# Side-chain substitutions in a nanobody against an ATP synthase epsilon chain

The binder covers a surface of strands and adjoining loops on the ATP synthase epsilon chain from an unclassified Candidatus Omnitrophota bacterium. Hydrophobic side chains and exposed backbone lie next to a cluster of lysines and arginines.

Target sequence: MSNFDLTVITPEGVIYDEKIDMVIVPGKEGGLGILSHHIPLISALKKGEIRIKKEEKRKKIEIEKGFMKVDKDGVEILIQTTVNSQQ

Starting nanobody (VHH) sequence: QVQLQESGGGLVQAGGSLRLSCAASGSFSTNLYTDWDRQAPGKQRELVATILRDGSTNYADSVKGRFTISRDNAKNTVYLQMNSLKPEDTAVYYCNADIEMRSGKINEYWGQGTQVTVSS

The two are predicted to dock like this:
Amino acid sequence: MSNFDLTVITPEGVIYDEKIDMVIVPGKEGGLGILSHHIPLISALKKGEIRIKKEEKRKKIEIEKGFMKVDKDGVEILIQTTVNSQQ
Amino acid sequence: QVQLQESGGGLVQAGGSLRLSCAASGSFSTNLYTDWDRQAPGKQRELVATILRDGSTNYADSVKGRFTISRDNAKNTVYLQMNSLKPEDTAVYYCNADIEMRSGKINEYWGQGTQVTVSS
């Protein structure tokens, strides 16, 4: 099964950096799915979830907005996350 | 609201063929991808094949060249054509999809599974 690198970055730093099988993102014009060897793509992201599939593992990252860049080496996503009040 | 329904499983002799179907029903905007996964007794579930909305596909190395995933958009149905079946292909096969609702919300759905048994 072909895979690719995914890096998810916030203003506070990198929160995800692994090889994965598929990522689904909430693009401004609708959901987008990315597999390995996808053609170059740039997309703005709206509020929703980044959905990550790696083998049998599934992970979701909630976002307020962001930006995705796809190139030959992988996928880079810049996001702003939902702010929590935590002490 | 959305239901995935698998069909086409059964008993077949080694070397034979089966065609699995995964029909999506209900009210939704877009099927973003469909996977076929399988799970044999005592083993972890494994991804077999993927088809994205744009038609791009990916396959597990163990089935490459023998299995073909395809889609009929008019019927909201994804197929897995399984040729040259081996006893090692014996498993419960599940379809799985992320579906975008008309609201824009994306939800994951699984079918109930269909048994494929390949006898030697």

All structures and binding outcomes here are computed, and none is measured. Residues are numbered sequentially along each chain, without an antibody numbering scheme. Substitutions are always in the binder, and each variant is compared with the baseline, the best design up to that point.

## D to F at position 98

The binder's D98, in CDR3, forms a salt bridge with target R51. With phenylalanine there, predicted affinity is far lower, and the model finds no reliable pose. The likely cause is that a bulky, neutral ring replaces a charge suited to this basic patch.

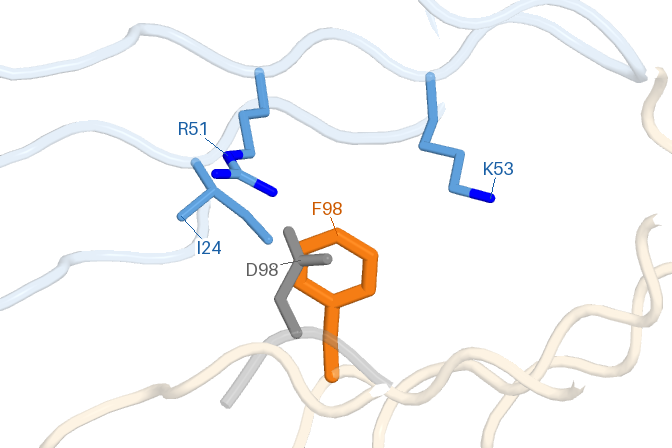
D to F at position 98 near target I24, R51 and K53, with the old side chain gray, the new one orange and target residues blue. These views use one predicted model apiece and draw its polar contacts as dashes; only those that persist from model to model count as bonds in the text.

## N to M at position 58

In CDR2, N58 rests against target M1 and S2 and hydrogen-bonds to the S2 backbone. Methionine lowers predicted affinity. It touches target M1, D21 and L35 but cannot make that bond, and binder T50 and L52 lose contact with target L35 and I34, respectively. The longer chain may crowd its neighbors.

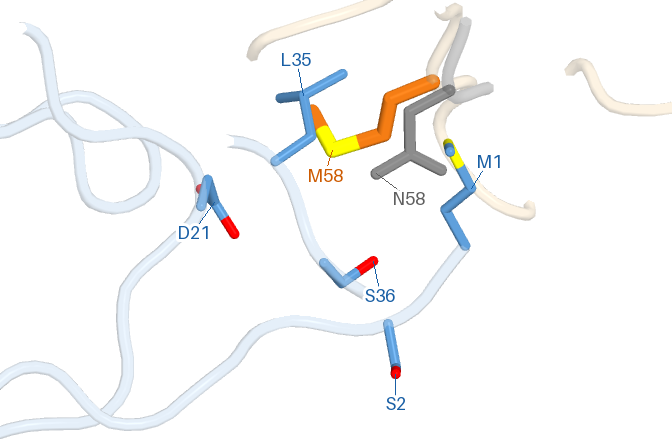
N to M at position 58, with target M1, S2, D21, L35 and S36.

## I to N at position 106

I106 in CDR3 lies against target R51 and also hydrogen-bonds to it through the backbone. Predicted affinity is lower with asparagine. The backbone bond survives, but the packing goes, as does the bond from binder E100 to target G31; binder Q44 gains contact with target E56. A small polar group probably covers arginine's hydrocarbon stem poorly.

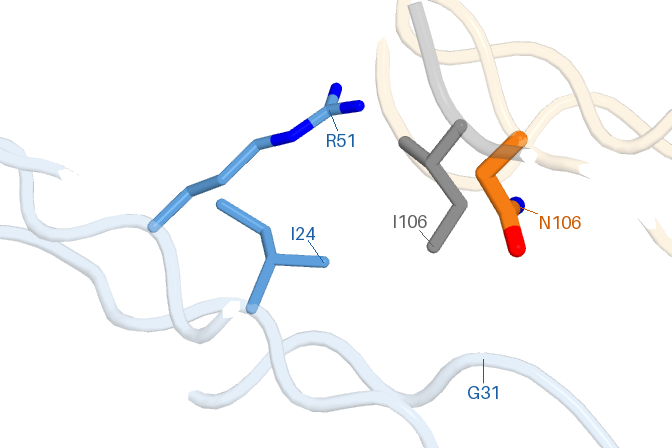
I to N at position 106, with target I24, G31 and R51.

## L to R at position 32 and D to Q at position 35

Both residues are in CDR1, where L32 touches target G31 and D35 pairs with target K53. The variant has far lower predicted affinity and no dependable pose. Each substitution makes the binder more positive, which plausibly suits a basic surface badly, but their effects cannot be separated.

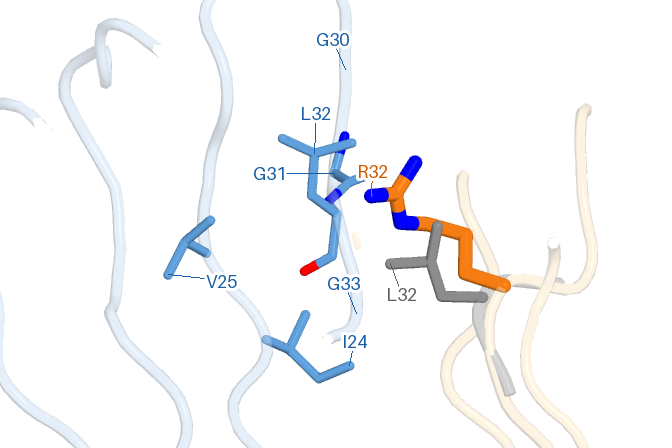
L to R at position 32, laid onto the baseline's pose, with target I24, V25 and G30 through G33.

## R to H at position 53 and I to Q at position 106

The binder's R53, in CDR2, hydrogen-bonds to the backbone of target G31, while I106 packs against target R51. Together these substitutions give lower predicted affinity. H53 finds no stable partner, Q106 keeps only the backbone bond, and binder T50 leaves target L35. Either shortening the donor or losing the hydrophobic cover could be responsible.

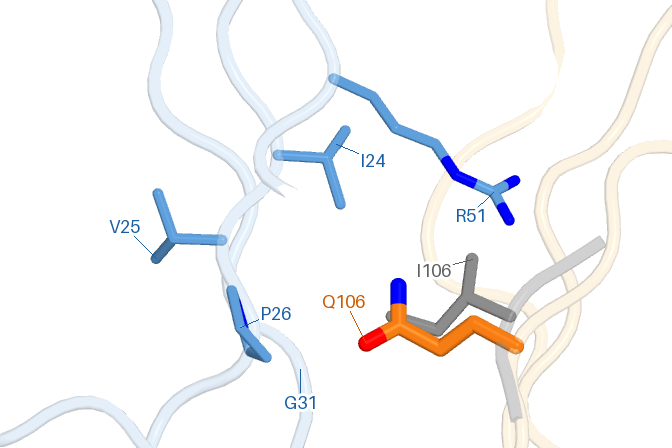
I to Q at position 106, with target I24, V25, P26, G31 and R51.

## T to F at position 50

T50 in CDR2 touches target L35. Phenylalanine raises predicted affinity, and this variant becomes the baseline. The ring reaches target M1, D21 and M22 as well as L35, probably filling a largely hydrophobic space that threonine leaves open.

Other contacts shift too. Binder D35 switches from target K53 to R58, and binder Y33 and N96 lose their hydrogen bonds to K53. Binder L32 now meets target I24, and binder L47 meets target E55.

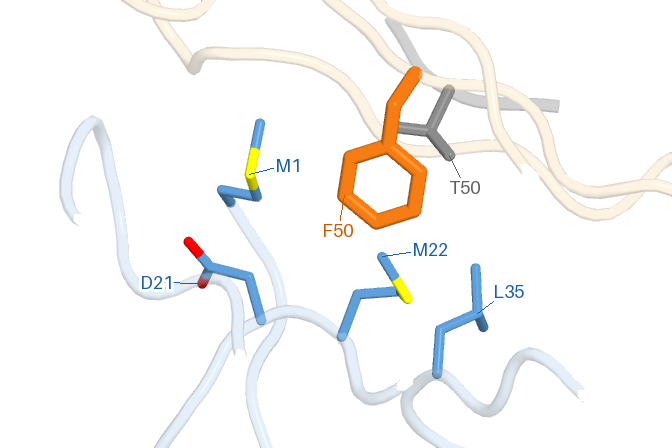
T to F at position 50, with target M1, D21, M22 and L35.

## F to T at position 50 and N to G at position 107

F50 spans target M1, D21, M22 and L35, whereas N107 in CDR3 only grazes target R51. Predicted affinity falls for this pair. T50 reaches just M22 and L35, and G107 remains marginal. Binder D35 returns to target K53, binder D37 loses its salt bridge to target R58, and binder L47 leaves target E55. The missing ring is the likelier cause, though this variant alone cannot establish that.

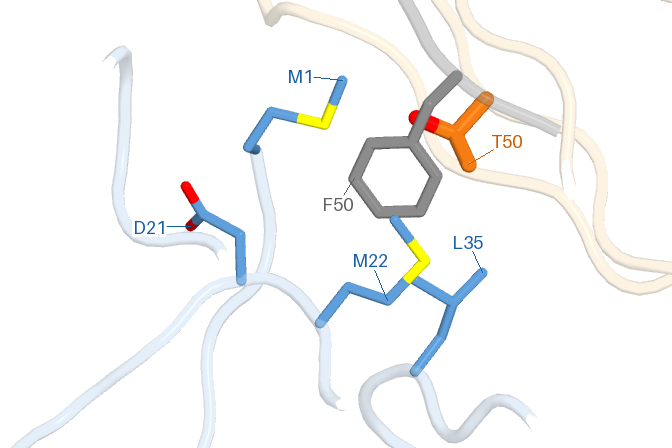
F to T at position 50, with target M1, D21, M22 and L35.

## N to G at position 107

Here N107, with its faint contact to target R51, is replaced alone. Predicted affinity is essentially unchanged, and the baseline keeps asparagine. Glycine also just brushes R51, so this side chain seems to contribute little, which points to position 50 for the preceding loss.

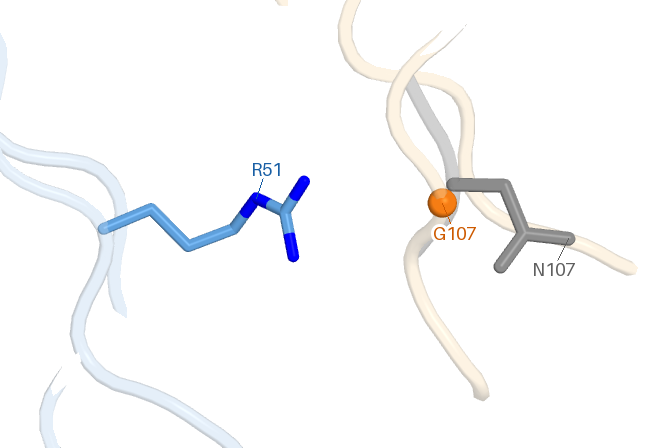
N to G at position 107, with target R51.

## N to Q at position 96

In the baseline, N96 of CDR3 hydrogen-bonds to target R58. Predicted affinity is higher with glutamine, which is carried forward alongside F50. Q96 bonds to both target K53 and R58, although binder E108 loses its salt bridge to R58. The extra methylene probably lets the amide reach both basic groups.

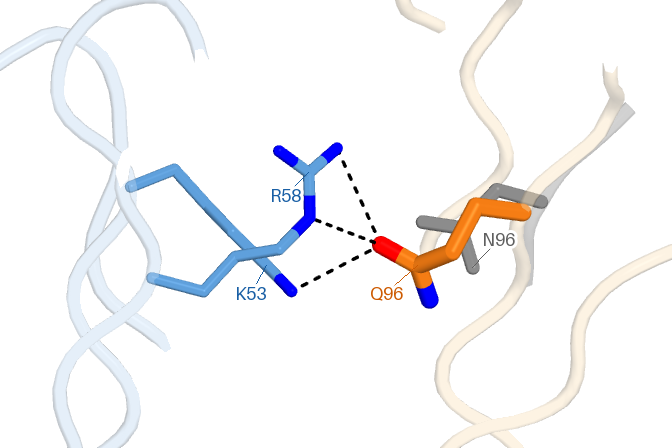
N to Q at position 96, with target K53 and R58.

## Q to M at position 96 and I to L at position 106

Q96 links target K53 and R58, and I106 lies along target R51. Predicted affinity drops sharply. M96 hardly reaches R58, while L106 keeps both the packing and the backbone bond. New contacts from binder L52 to target I34 and binder N58 to target S2 do not compensate. Losing the amide's hydrogen bonds is the more apparent explanation, but neither substitution is tested alone.

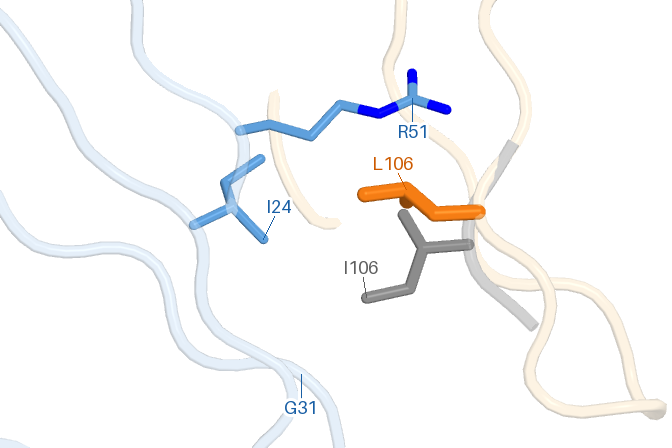
I to L at position 106, with target I24, G31 and R51.

## F to T at position 50

F50, which contacts target M1, D21, M22 and L35, is now replaced with Q96 present. The result is lower predicted affinity. Threonine only skims M22 and L35, and binder D37, L47 and S56 lose their contacts with target R58, E55 and L35, respectively. Some contacts return, including binder D35 with target K53, but the ring's broad packing appears to be worth more.

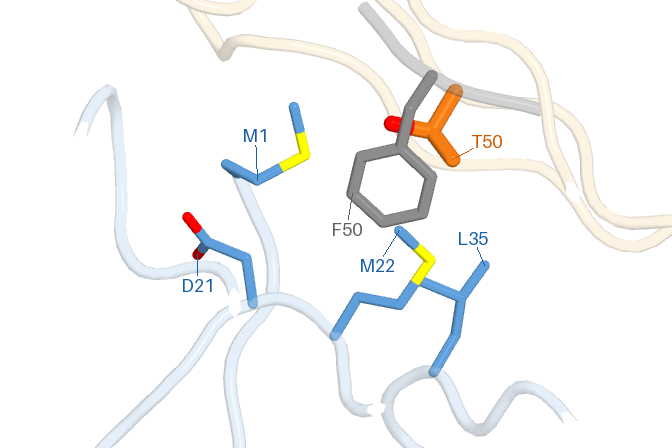
F to T at position 50, with target M1, D21, M22 and L35.

## S to M at position 56 and E to W at position 108

S56 in CDR2 touches target L35, and E108 in CDR3 forms a salt bridge with target K60. Predicted affinity is much lower, with no trustworthy pose. Methionine may be too large for its site, or tryptophan may be a poor substitute for an acid beside lysine. The pair leaves this unresolved.

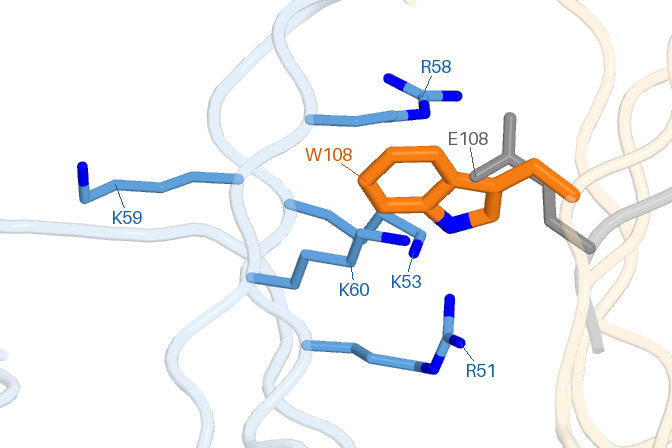
E to W at position 108, with target R51, K53, R58, K59 and K60.

## Y to L at position 33

The ring of Y33, in CDR1, sits against target M22, I24 and K53. Leucine gives far lower predicted affinity. It nevertheless touches the same residues, while binder D35 regains target K53 and binder L47 loses target E55. These contacts do not explain so large a drop; a flat aromatic face may simply fit better.

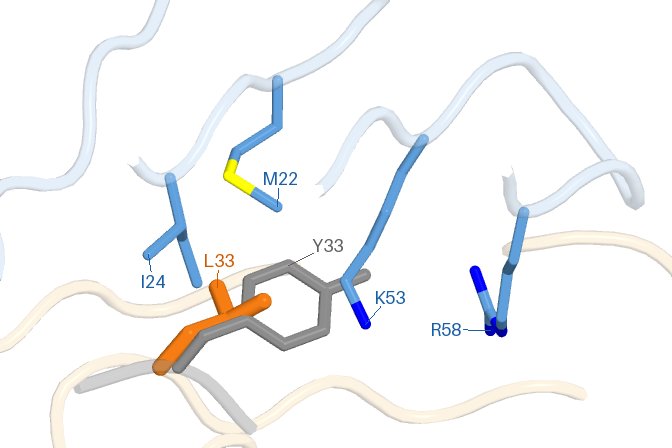
Y to L at position 33, with target M22, I24, K53 and R58.

## L to T at position 52 and D to W at position 98

L52 in CDR2 contacts target M22, G33 and L35. D98 in this baseline touches target I24 and forms salt bridges with target R51 and K53. Predicted affinity falls steeply, and no convincing pose emerges. This echoes the earlier aromatic substitution at position 98, although the smaller residue at 52 may also contribute.

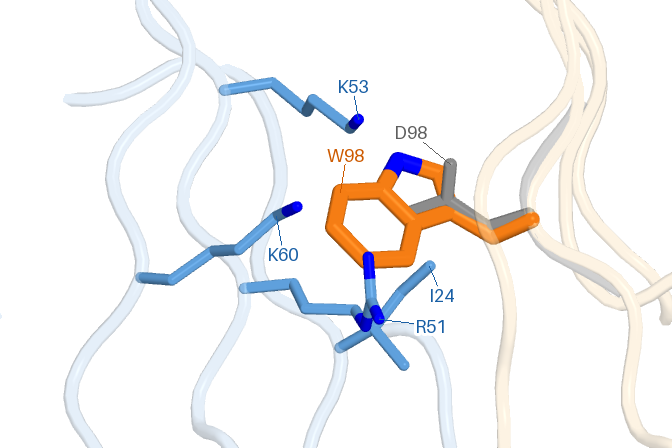
D to W at position 98, laid onto the baseline's pose, with target I24, R51, K53 and K60.

## L to V at position 52 and E to T at position 100

L52 covers target M22, G33 and L35, and E100 in CDR3 hydrogen-bonds to the backbone of target G31. This variant's predicted affinity is far lower. V52 retains only M22, and T100 makes no lasting contact. Both replacements seem too short to reach the old partners, and either could account for the loss.

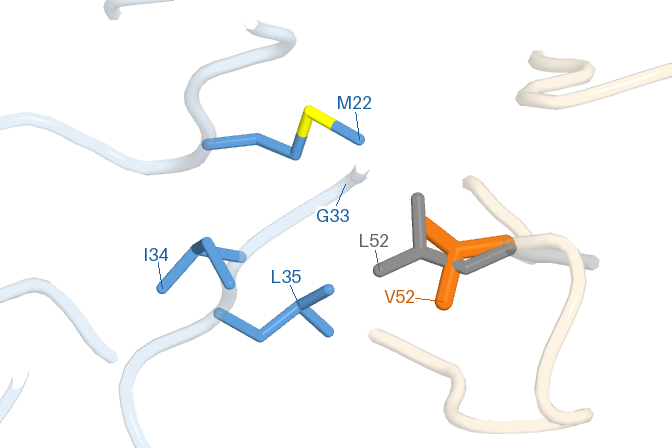
L to V at position 52, with target M22, G33, I34 and L35.

## L to Y at position 52 and E to D at position 108

L52 lies over target M22, G33 and L35, while E108 pairs with target K60. Predicted affinity rises, and both substitutions enter the baseline. Y52 preserves the packing and adds a hydrogen bond to the G33 backbone. D108 keeps K60 and adds a salt bridge to target R51. Each plausibly helps by gaining a polar partner without giving up the old ones, but neither can be credited alone.

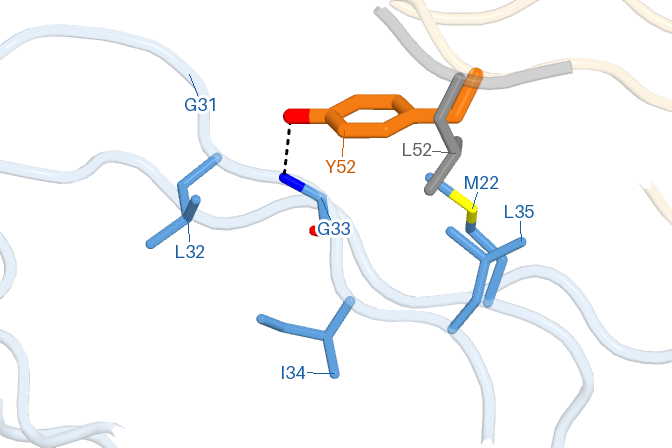
L to Y at position 52, with target M22 and G31 through L35.

## I to Q at position 106

I106 still meets target R51 through both side chain and backbone. With glutamine as the only substitution, predicted affinity is far lower. The backbone bond remains, but the packing disappears, along with the salt bridge from binder D98 to R51. Binder F50 also loses target D21, and binder S56 loses target L35. Isoleucine may hold the arginine in place for its acidic partners.

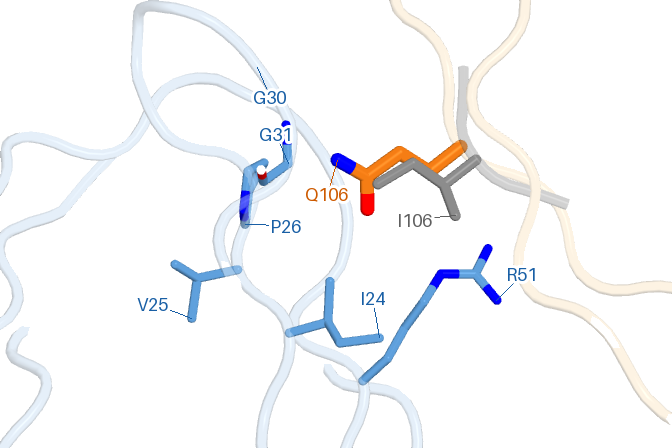
I to Q at position 106, with target I24, V25, P26, G30, G31 and R51.

## The resulting design and what the target favors

The best design carries T to F at position 50, L to Y at position 52, N to Q at position 96 and E to D at position 108. Its predicted affinity is far higher than that of the start, and its interface is modelled with confidence.

Final sequence: QVQLQESGGGLVQAGGSLRLSCAASGSFSTNLYTDWDRQAPGKQRELVAFIYRDGSTNYADSVKGRFTISRDNAKNTVYLQMNSLKPEDTAVYYCQADIEMRSGKINDYWGQGTQVTVSS

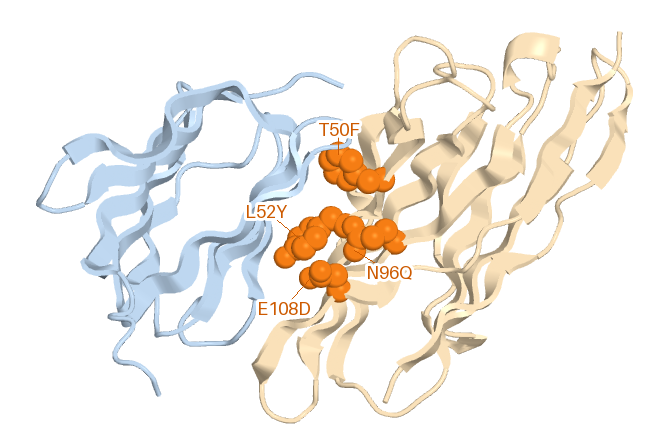
The whole final complex, with the target pale blue, the binder pale orange and the side chains that differ from the start as orange spheres.

Over target M22, I24 and L35, the predictions favor aromatic side chains at binder positions 33 and 50. Tyrosine at 52, which also bonds to the target's G33 backbone, is favored in combination with D108. Every variant that shrinks one of these aromatic or hydrophobic positions fares worse.

Facing target R51, K53, R58 and K60, they favor acids and hydrogen-bond acceptors: aspartate at binder positions 98 and 108 and glutamine at 96, with binder D35 and D37 also pairing with R58. Position 106 differs in favoring a hydrophobic side chain, best supported as isoleucine, against the stem of target R51.

Binder R53 and E100, which reach the target's G31 backbone, are worth keeping, though they are only tested in paired substitutions. Position 107 tolerates glycine. The predictions argue against aromatics in place of the CDR3 acids, amides at 106, methionine at 58 and, more tentatively, added positive charge in CDR1.